The target is the cyanophage baseplate Pam3 plug gp18 domain-containing protein, possibly just one domain of it, and the binder is an antibody Fv. All structures and binding outcomes here are predictions, with no experimental measurements behind them.

Target sequence: MNVFTITDHADQQFGTIINGSRVSLRLRYNPSNDRWSFDLSLDDKPVLQGRRVVTGIDLLAPFEFGIGVMFAAAVKPGSVPDRDALPEGNVRFYHATQEEVDAAISA

Starting Fv: VH: QVQLVQSGAEVKKPGASVKVSCKAFGYTFTDNFIHWVRQAPGQGLEWVGWIDPEDGDTRYAQKFQGRVTMTRDTSISTAYMELSRLRSDDTAVYYCARTRFPFYTTFDSWGQGTMVTVSS VL: DIQMTQSPSSVSASVGDRVTIACQASQYIDIYVNWYQQRPGKAPQLLIYAASRLHSGVPSRFSGSGSGTDFTLTINSLQPEDFATYYCQQYGSSTLTFGGGTKLEIK

Predicted structure:
Amino acid sequence: MNVFTITDHADQQFGTIINGSRVSLRLRYNPSNDRWSFDLSLDDKPVLQGRRVVTGIDLLAPFEFGIGVMFAAAVKPGSVPDRDALPEGNVRFYHATQEEVDAAISA
Amino acid sequence: QVQLVQSGAEVKKPGASVKVSCKAFGYTFTDNFIHWVRQAPGQGLEWVGWIDPEDGDTRYAQKFQGRVTMTRDTSISTAYMELSRLRSDDTAVYYCARTRFPFYTTFDSWGQGTMVTVSS
Amino acid sequence: DIQMTQSPSSVSASVGDRVTIACQASQYIDIYVNWYQQRPGKAPQLLIYAASRLHSGVPSRFSGSGSGTDFTLTINSLQPEDFATYYCQQYGSSTLTFGGGTKLEIK
């Protein structure tokens, strides 16, 4: 599993290569609800906009993009992905293969 | 198979203390949080707190702060909840329950419960 | 602490009926609600997590919905095994709280 490095900037963009595709995320903080959202681009084409970061689910599952699983998880129970929790690492944002998630759930 | 096995029923007088144990089987004990939840007879569920077995970190519901202590012994995969200065309204079934990554606040496995009766 | 107000406290229904149970949080908790079923003399069992996600092995007649402060558990086409007590539980803060429970009884 890979943990994305989240900086203390309210609007940030980063990328990686998954299965030969260039994957780009733009992570933005929304002050009106004190939460983060992300946009996703595959090979420079936008495929998802304004997906809210919440814990405990596969954020990509409805879309079947073929790039595995993206999810957020609290380090300790009760942390939510608010303005400070992601940059401080109290909530972490992950990319994983489906096999890695299945192994973690089964173990 | 994941299993949580709790110590047997206890009868206590007001002012005493009780220590309930919860032994974990079928997984790596230090990888998952243990929560304690109680249920008075005929009443609903009430969260008591959690312990992280890896480092011993704890969080307690405000109602129990100062009266509850949660500990663990990683060598025998066992969590403990001790409640002091018992009152009659502490009479309840006490459950331990497990949470796991990535769903740390979802109780996917529960112990069988331990009845604690406080009577004069 | 976040208060969870669950209603109704009890409901009588027949096999085949549709039942809806509500929970209201005292403050905004996004999707951070679980639903549990408890049969008499047994520990609770997880039904729904993240407001709407079915736990593994839960029949599809169960569904959850809501976000923010208002949440609903729906049971379509009640079966004899569904007569139990149901609890909502929030995890949107560092302290966890349960709703007061809804007892579902056979009519």

Numbering runs sequentially along each chain rather than by an antibody scheme.

In the starting model, the heavy chain surrounds a target loop carrying K76 and P77. Heavy-chain D52, D55 and D57 form salt bridges with the lysine, while F33 and W50 lie against both loop residues. CDR-H3 reaches across to target G56, F71 and I105. Light-chain D30 pairs with target R35 and R52, and light-chain I31, Y32 and R53 rest on target V54, V80 and I57, respectively.

## Round 1: heavy-chain F101R

The edit puts arginine in place of a CDR-H3 phenylalanine that sits against target M1, F71 and Y94. The variant is predicted to bind more tightly than the starting design and becomes the parent.

R101 only grazes target A104. Elsewhere, heavy-chain F103 picks up target F71, heavy-chain D57 settles against target K76, and light-chain Y28 hydrogen-bonds to target R35. The benefit may come from this resettling of the interface, since the arginine's own contacts do not explain it.

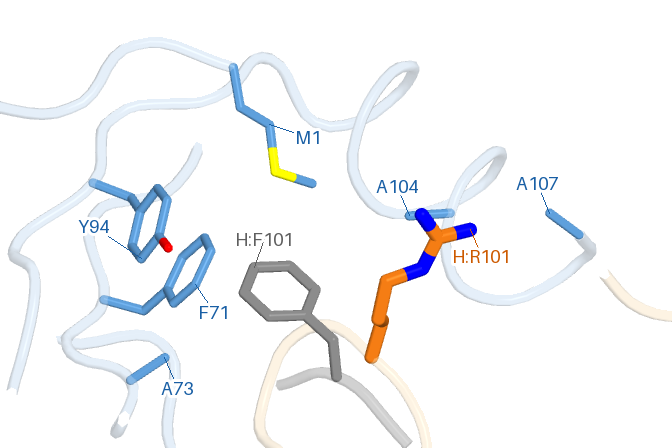
Heavy-chain F101R near target M1, F71, Y94 and A104, with the old side chain gray, the new one orange and target residues blue. Here and below, any dashes link polar atoms that lie close in one sampled model; the discussion ignores those that don't recur across predictions.

## Round 2: heavy-chain Y27F, F33L and R100K

In CDR-H1, Y27 brushes target A107 and F33 covers target K76 and P77. R100, in CDR-H3, leans on target I105. Together the edits are expected to reduce affinity, so the parent stays.

F27 has no stable partner, L33 keeps only P77, and K100 shifts to target A104, hydrogen-bonding to its backbone. Heavy-chain H35 also loses target P77, and heavy-chain W50 loses target K76. A looser hold on that loop is a plausible cause, though this round cannot separate the edits.

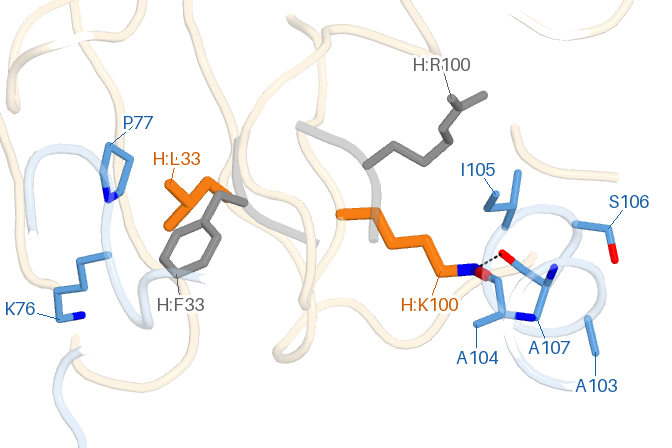
Heavy-chain R100K and F33L with target K76, P77, A104 and I105.

## Round 3: heavy-chain T28N and R101M, light-chain Y49P

Heavy-chain T28 in CDR-H1 makes no lasting contact, heavy-chain R101 grazes target A104, and light-chain framework Y49 skims target G56 and I57. Predicted binding is much weaker, and the edits are dropped.

No reliable bound arrangement emerges, leaving no contacts to interpret. Proline might distort the framework just before CDR-L2, but its effect is not isolated.

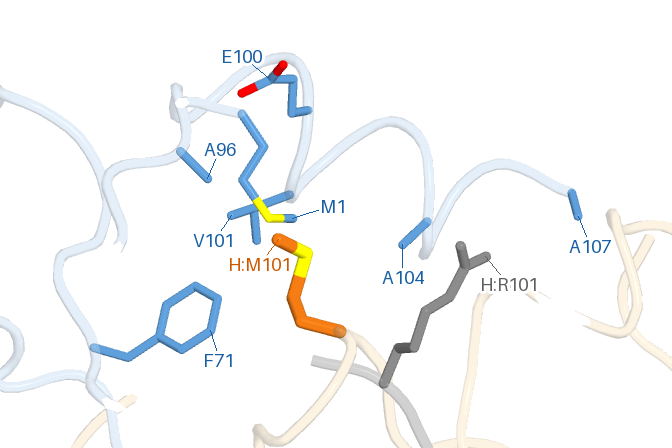
Heavy-chain R101M with target M1, F71 and A104.

## Round 4: heavy-chain F103G

This edit removes a CDR-H3 ring that lies across target G56, I57 and F71. The variant is predicted to bind more weakly and is set aside.

G103 makes only glancing contact with target A73 and A74. Light-chain I31 gains target I57, while light-chain Y28 leaves target R35. Glycine probably leaves a nonpolar patch poorly covered and may make the loop more flexible.

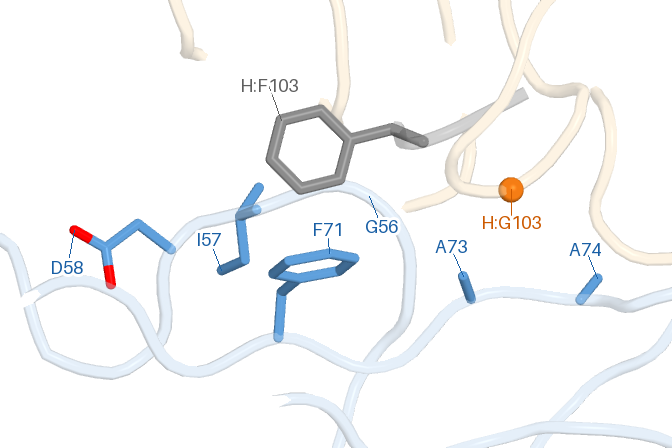
Heavy-chain F103G with target G56, I57, F71, A73 and A74.

## Round 5: light-chain D30W

Tryptophan replaces a CDR-L1 aspartate that forms a salt bridge with target R52 in the parent. A large loss of affinity is expected, and D30 stays.

The model cannot place this variant with confidence. The likely reason is that a small acid suits the arginine-bearing patch, whereas tryptophan removes the charge and adds considerable bulk.

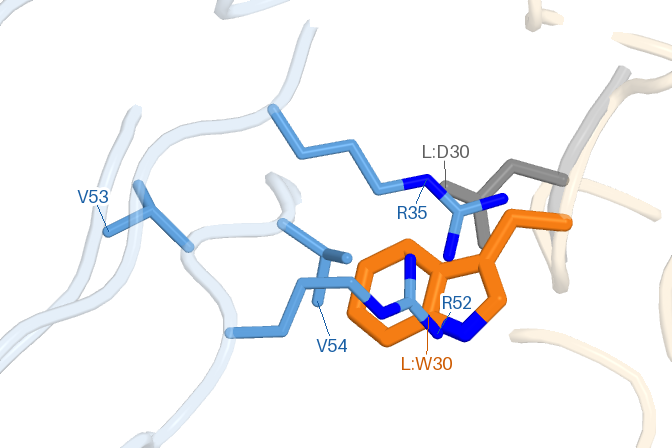
Light-chain D30W, laid onto the parent's pose, with target R35, R52, V53 and V54.

## Round 6: heavy-chain W50G

W50 in CDR-H2 rests against target K76 and P77, and glycine removes its side chain entirely. The edit is expected to reduce affinity and is not kept.

G50 makes no consistent target contact, and heavy-chain F33 loses its contact with K76. The tryptophan thus seems both to give the target loop a broad surface and to support the packing next to it.

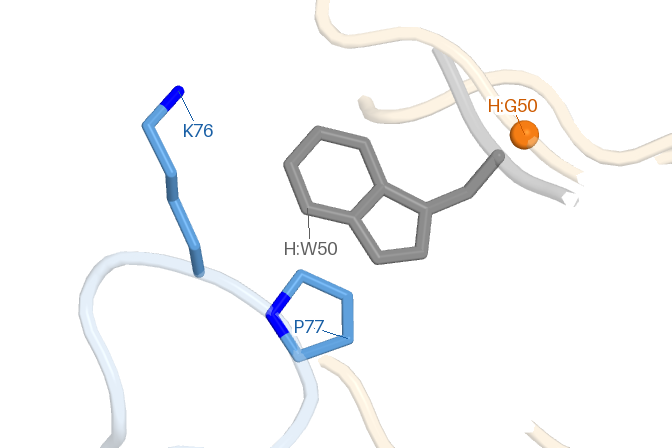
Heavy-chain W50G with target K76 and P77.

## Round 7: heavy-chain Y27F, F33R and R98N

Y27 lightly touches target A107, F33 lies against target K76 and P77, and R98 in CDR-H3 brushes target I105 and A107. This combination is predicted to bind far more weakly, leaving the parent unchanged.

Its placement is too uncertain to assign contacts. R33 would put positive charge beside the target lysine where an aromatic face used to be, a possible cause, although the other edits may contribute.

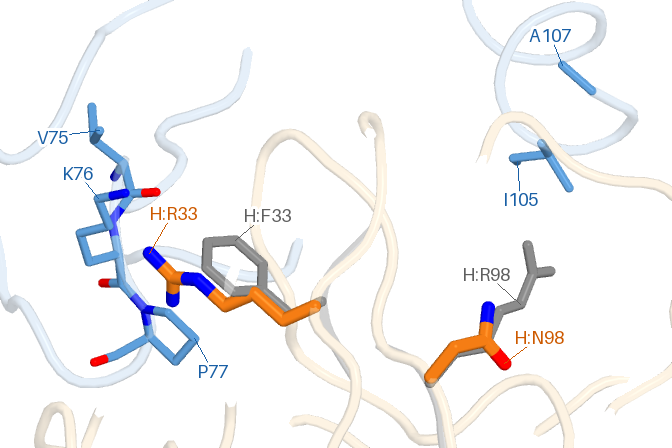
Heavy-chain F33R and R98N, overlaid on the parent's pose, with target K76, P77, I105 and A107.

## Round 8: heavy-chain W50F and D57K, light-chain Y32N

In CDR-H2, W50 contacts target K76 and P77, and D57 pairs with K76. In CDR-L1, Y32 spreads over target V54, T55 and V80. Modelled affinity falls sharply, and none of the edits carries forward.

There is no dependable pose. Reversing the charge beside K76 could cause repulsion, and shrinking both aromatic residues could cost packing on both chains.

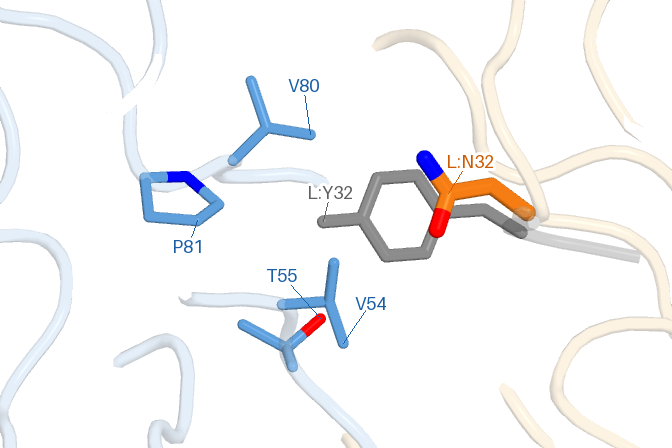
Light-chain Y32N, superimposed on the parent's pose, with target V54, T55, V80 and P81.

## Round 9: heavy-chain Y27M and W50E, light-chain S93T

Heavy-chain Y27 just reaches target A107, heavy-chain W50 supports target K76 and P77, and light-chain S93 in CDR-L3 skims target G78. The variant is predicted to bind much more weakly and is discarded.

Again the binding position is uncertain. Glutamate might seem a good partner for K76, but it cannot supply tryptophan's flat surface. That reading fits round 6, without ruling out the other edits.

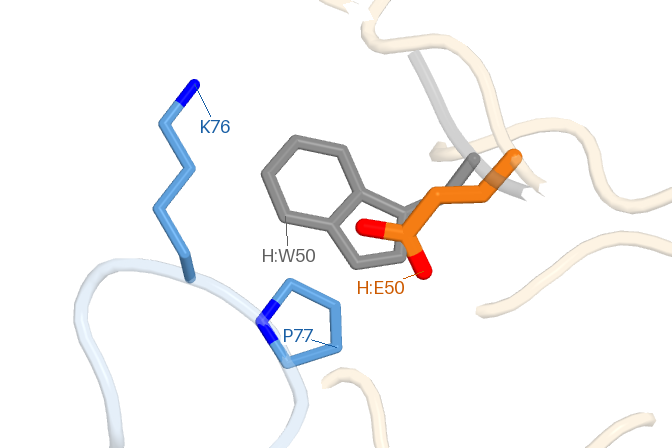
Heavy-chain W50E with target K76 and P77.

## Round 10: heavy-chain W50F

Here the only change is a smaller aromatic ring in place of the tryptophan against target K76 and P77. Weaker binding is predicted, so the parent retains W50.

F50 holds P77 but no longer reaches K76, and a new hydrogen bond from heavy-chain R59 to the P77 backbone apparently does not compensate. The larger ring seems necessary to span both target residues.

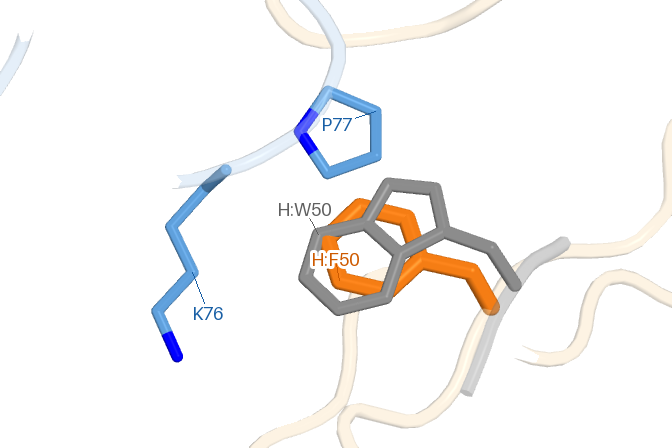
Heavy-chain W50F with target K76 and P77.

## Round 11: light-chain Y28Q

Y28 in CDR-L1 lies against target R35 and hydrogen-bonds to it. With glutamine there, predicted affinity is essentially unchanged, and the parent stays.

Q28 only brushes R35. Heavy-chain D57 also loses its close packing with target K76. Neither contact appears to matter much by itself, which cautions against crediting them for the result of round 1.

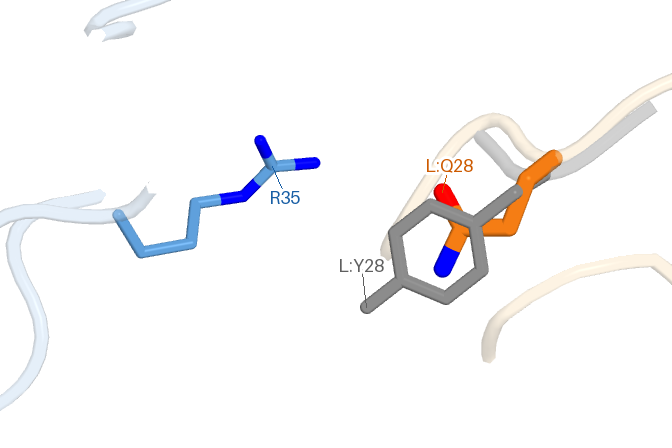
Light-chain Y28Q with target R35.

## Round 12: heavy-chain Y104L, light-chain I31F and S94M

Y104 in CDR-H3 grazes target A74, I31 in CDR-L1 sits on target V54, and S94 in CDR-L3 lightly touches target P77 and G78. The edits are expected to reduce affinity greatly and are dropped.

Yet each new residue touches more of the target: L104 meets K76 and P77, F31 covers V54 and I57, and M94 lies on G78 and S79. These contacts do not explain the result. Crowding around the target loop is one possibility.

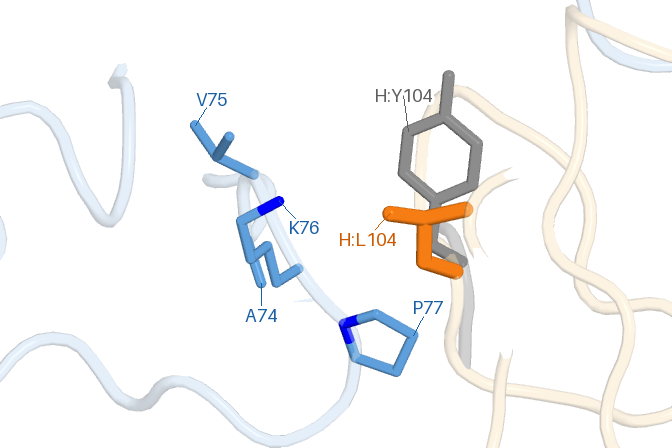
Heavy-chain Y104L with target A74, V75, K76 and P77.

## Round 13: heavy-chain F33L

This edit from round 2 now appears alone, replacing the CDR-H1 ring against target K76 and P77. The variant is predicted to bind more weakly, and F33 remains.

As before, leucine keeps P77 but misses K76, and heavy-chain H35 loses P77. A flat ring probably fits along the lysine's hydrocarbon stem better than a branched side chain does. This edit could account for at least part of the loss in round 2.

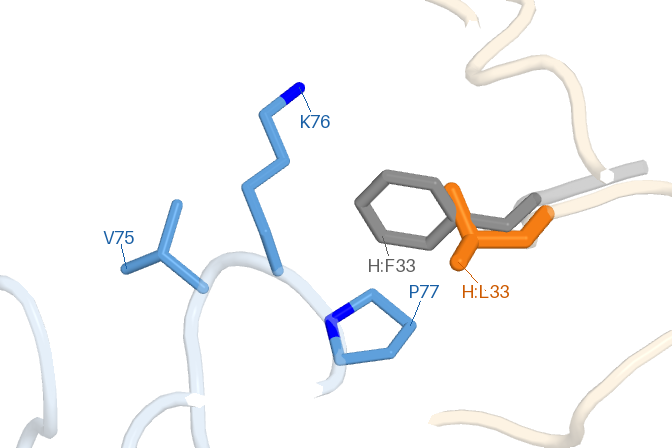
Heavy-chain F33L with target V75, K76 and P77.

## Round 14: heavy-chain D57E

D57 in CDR-H2 nestles against target K76 and forms a salt bridge with it. Glutamate keeps the charge and adds one methylene. The edit is expected to reduce affinity and is not adopted.

E57 retains the salt bridge without the close packing, and target I57 trades heavy-chain F103 for light-chain I31. The shorter acid may offer better geometry, but the contacts explain little, since the same K76 packing disappears in round 11 at no clear cost.

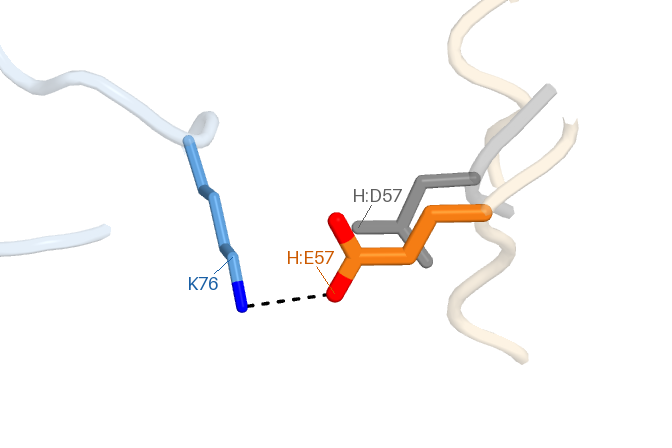
Heavy-chain D57E with target K76.

## Round 15: heavy-chain P102I and Y104P, light-chain S52D

In CDR-H3, P102 rests on target M1 and F71, and Y104 grazes target A74. S52 in CDR-L2 has no regular target partner. The combination is expected to enhance affinity and becomes the parent.

I102 keeps F71, P104 meets target P77, and light-chain D52 still makes no stable contact. Heavy-chain T105 also gains P77, light-chain I31 takes over target I57 from heavy-chain F103, and light-chain Y28 leaves target R35. Relocating the proline may reshape CDR-H3 to fit around P77, but no single edit can be credited.

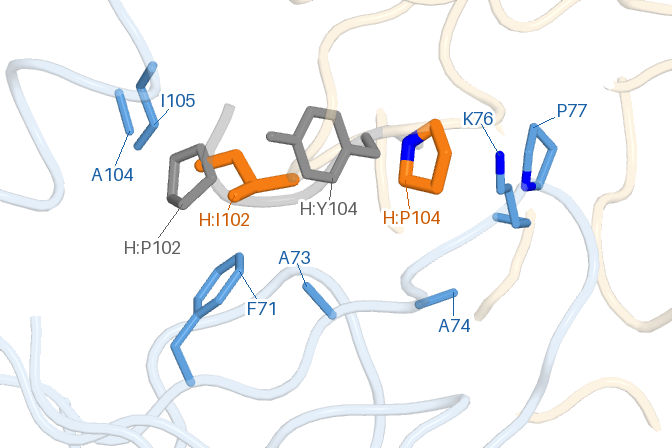
Heavy-chain P102I and Y104P with target F71, A74, K76 and P77.

## The resulting design

The best design comes from round 15 and carries heavy-chain F101R, P102I and Y104P with light-chain S52D. It is predicted to bind much more tightly than the starting Fv, and its interface is modelled with moderate confidence.

Final Fv: VH: QVQLVQSGAEVKKPGASVKVSCKAFGYTFTDNFIHWVRQAPGQGLEWVGWIDPEDGDTRYAQKFQGRVTMTRDTSISTAYMELSRLRSDDTAVYYCARTRRIFPTTFDSWGQGTMVTVSS VL: DIQMTQSPSSVSASVGDRVTIACQASQYIDIYVNWYQQRPGKAPQLLIYAADRLHSGVPSRFSGSGSGTDFTLTINSLQPEDFATYYCQQYGSSTLTFGGGTKLEIK

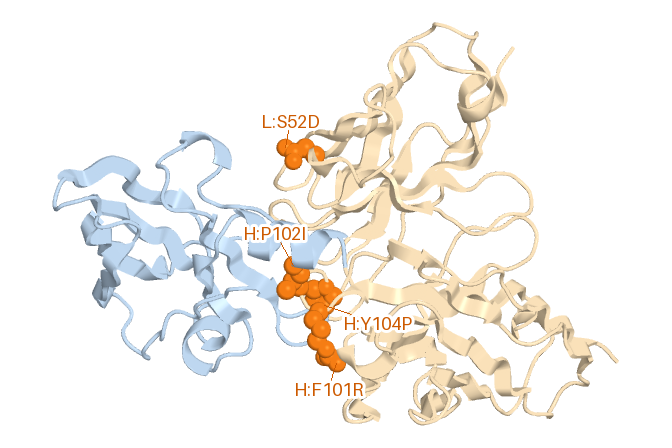
The whole final complex, with the target pale blue, the binder pale orange and side chains that differ from the start as orange spheres.

## What this target wants

The predictions favor enclosing target K76 and P77 with acids and aromatic rings. Heavy-chain D52, D55 and D57 meet the lysine's charge, while F33 and W50 span both residues, and H35, P104 and T105 add contact with the proline. Fit here looks exacting: even heavy-chain F33L, W50F and D57E each lower predicted affinity.

The target surface around V54, G56, I57 and F71 suits nonpolar cover, supplied by heavy-chain I102 and F103 and light-chain I31 and Y32, although only F103 is tested alone. Target R35 and R52 appear to favor a small acid at light-chain position 30, whereas light-chain position 28 tolerates glutamine.

Both gains involve CDR-H3 edits around the retained F103. Arginine is favored over phenylalanine at heavy-chain position 101, despite ending up near the like charge of target K76, and heavy-chain I102 and P104 are favored as a set with light-chain D52. The predictions argue against shrinking the central aromatics, replacing the paired acids with bulky or positive residues, and assuming that extra contacts make a better design.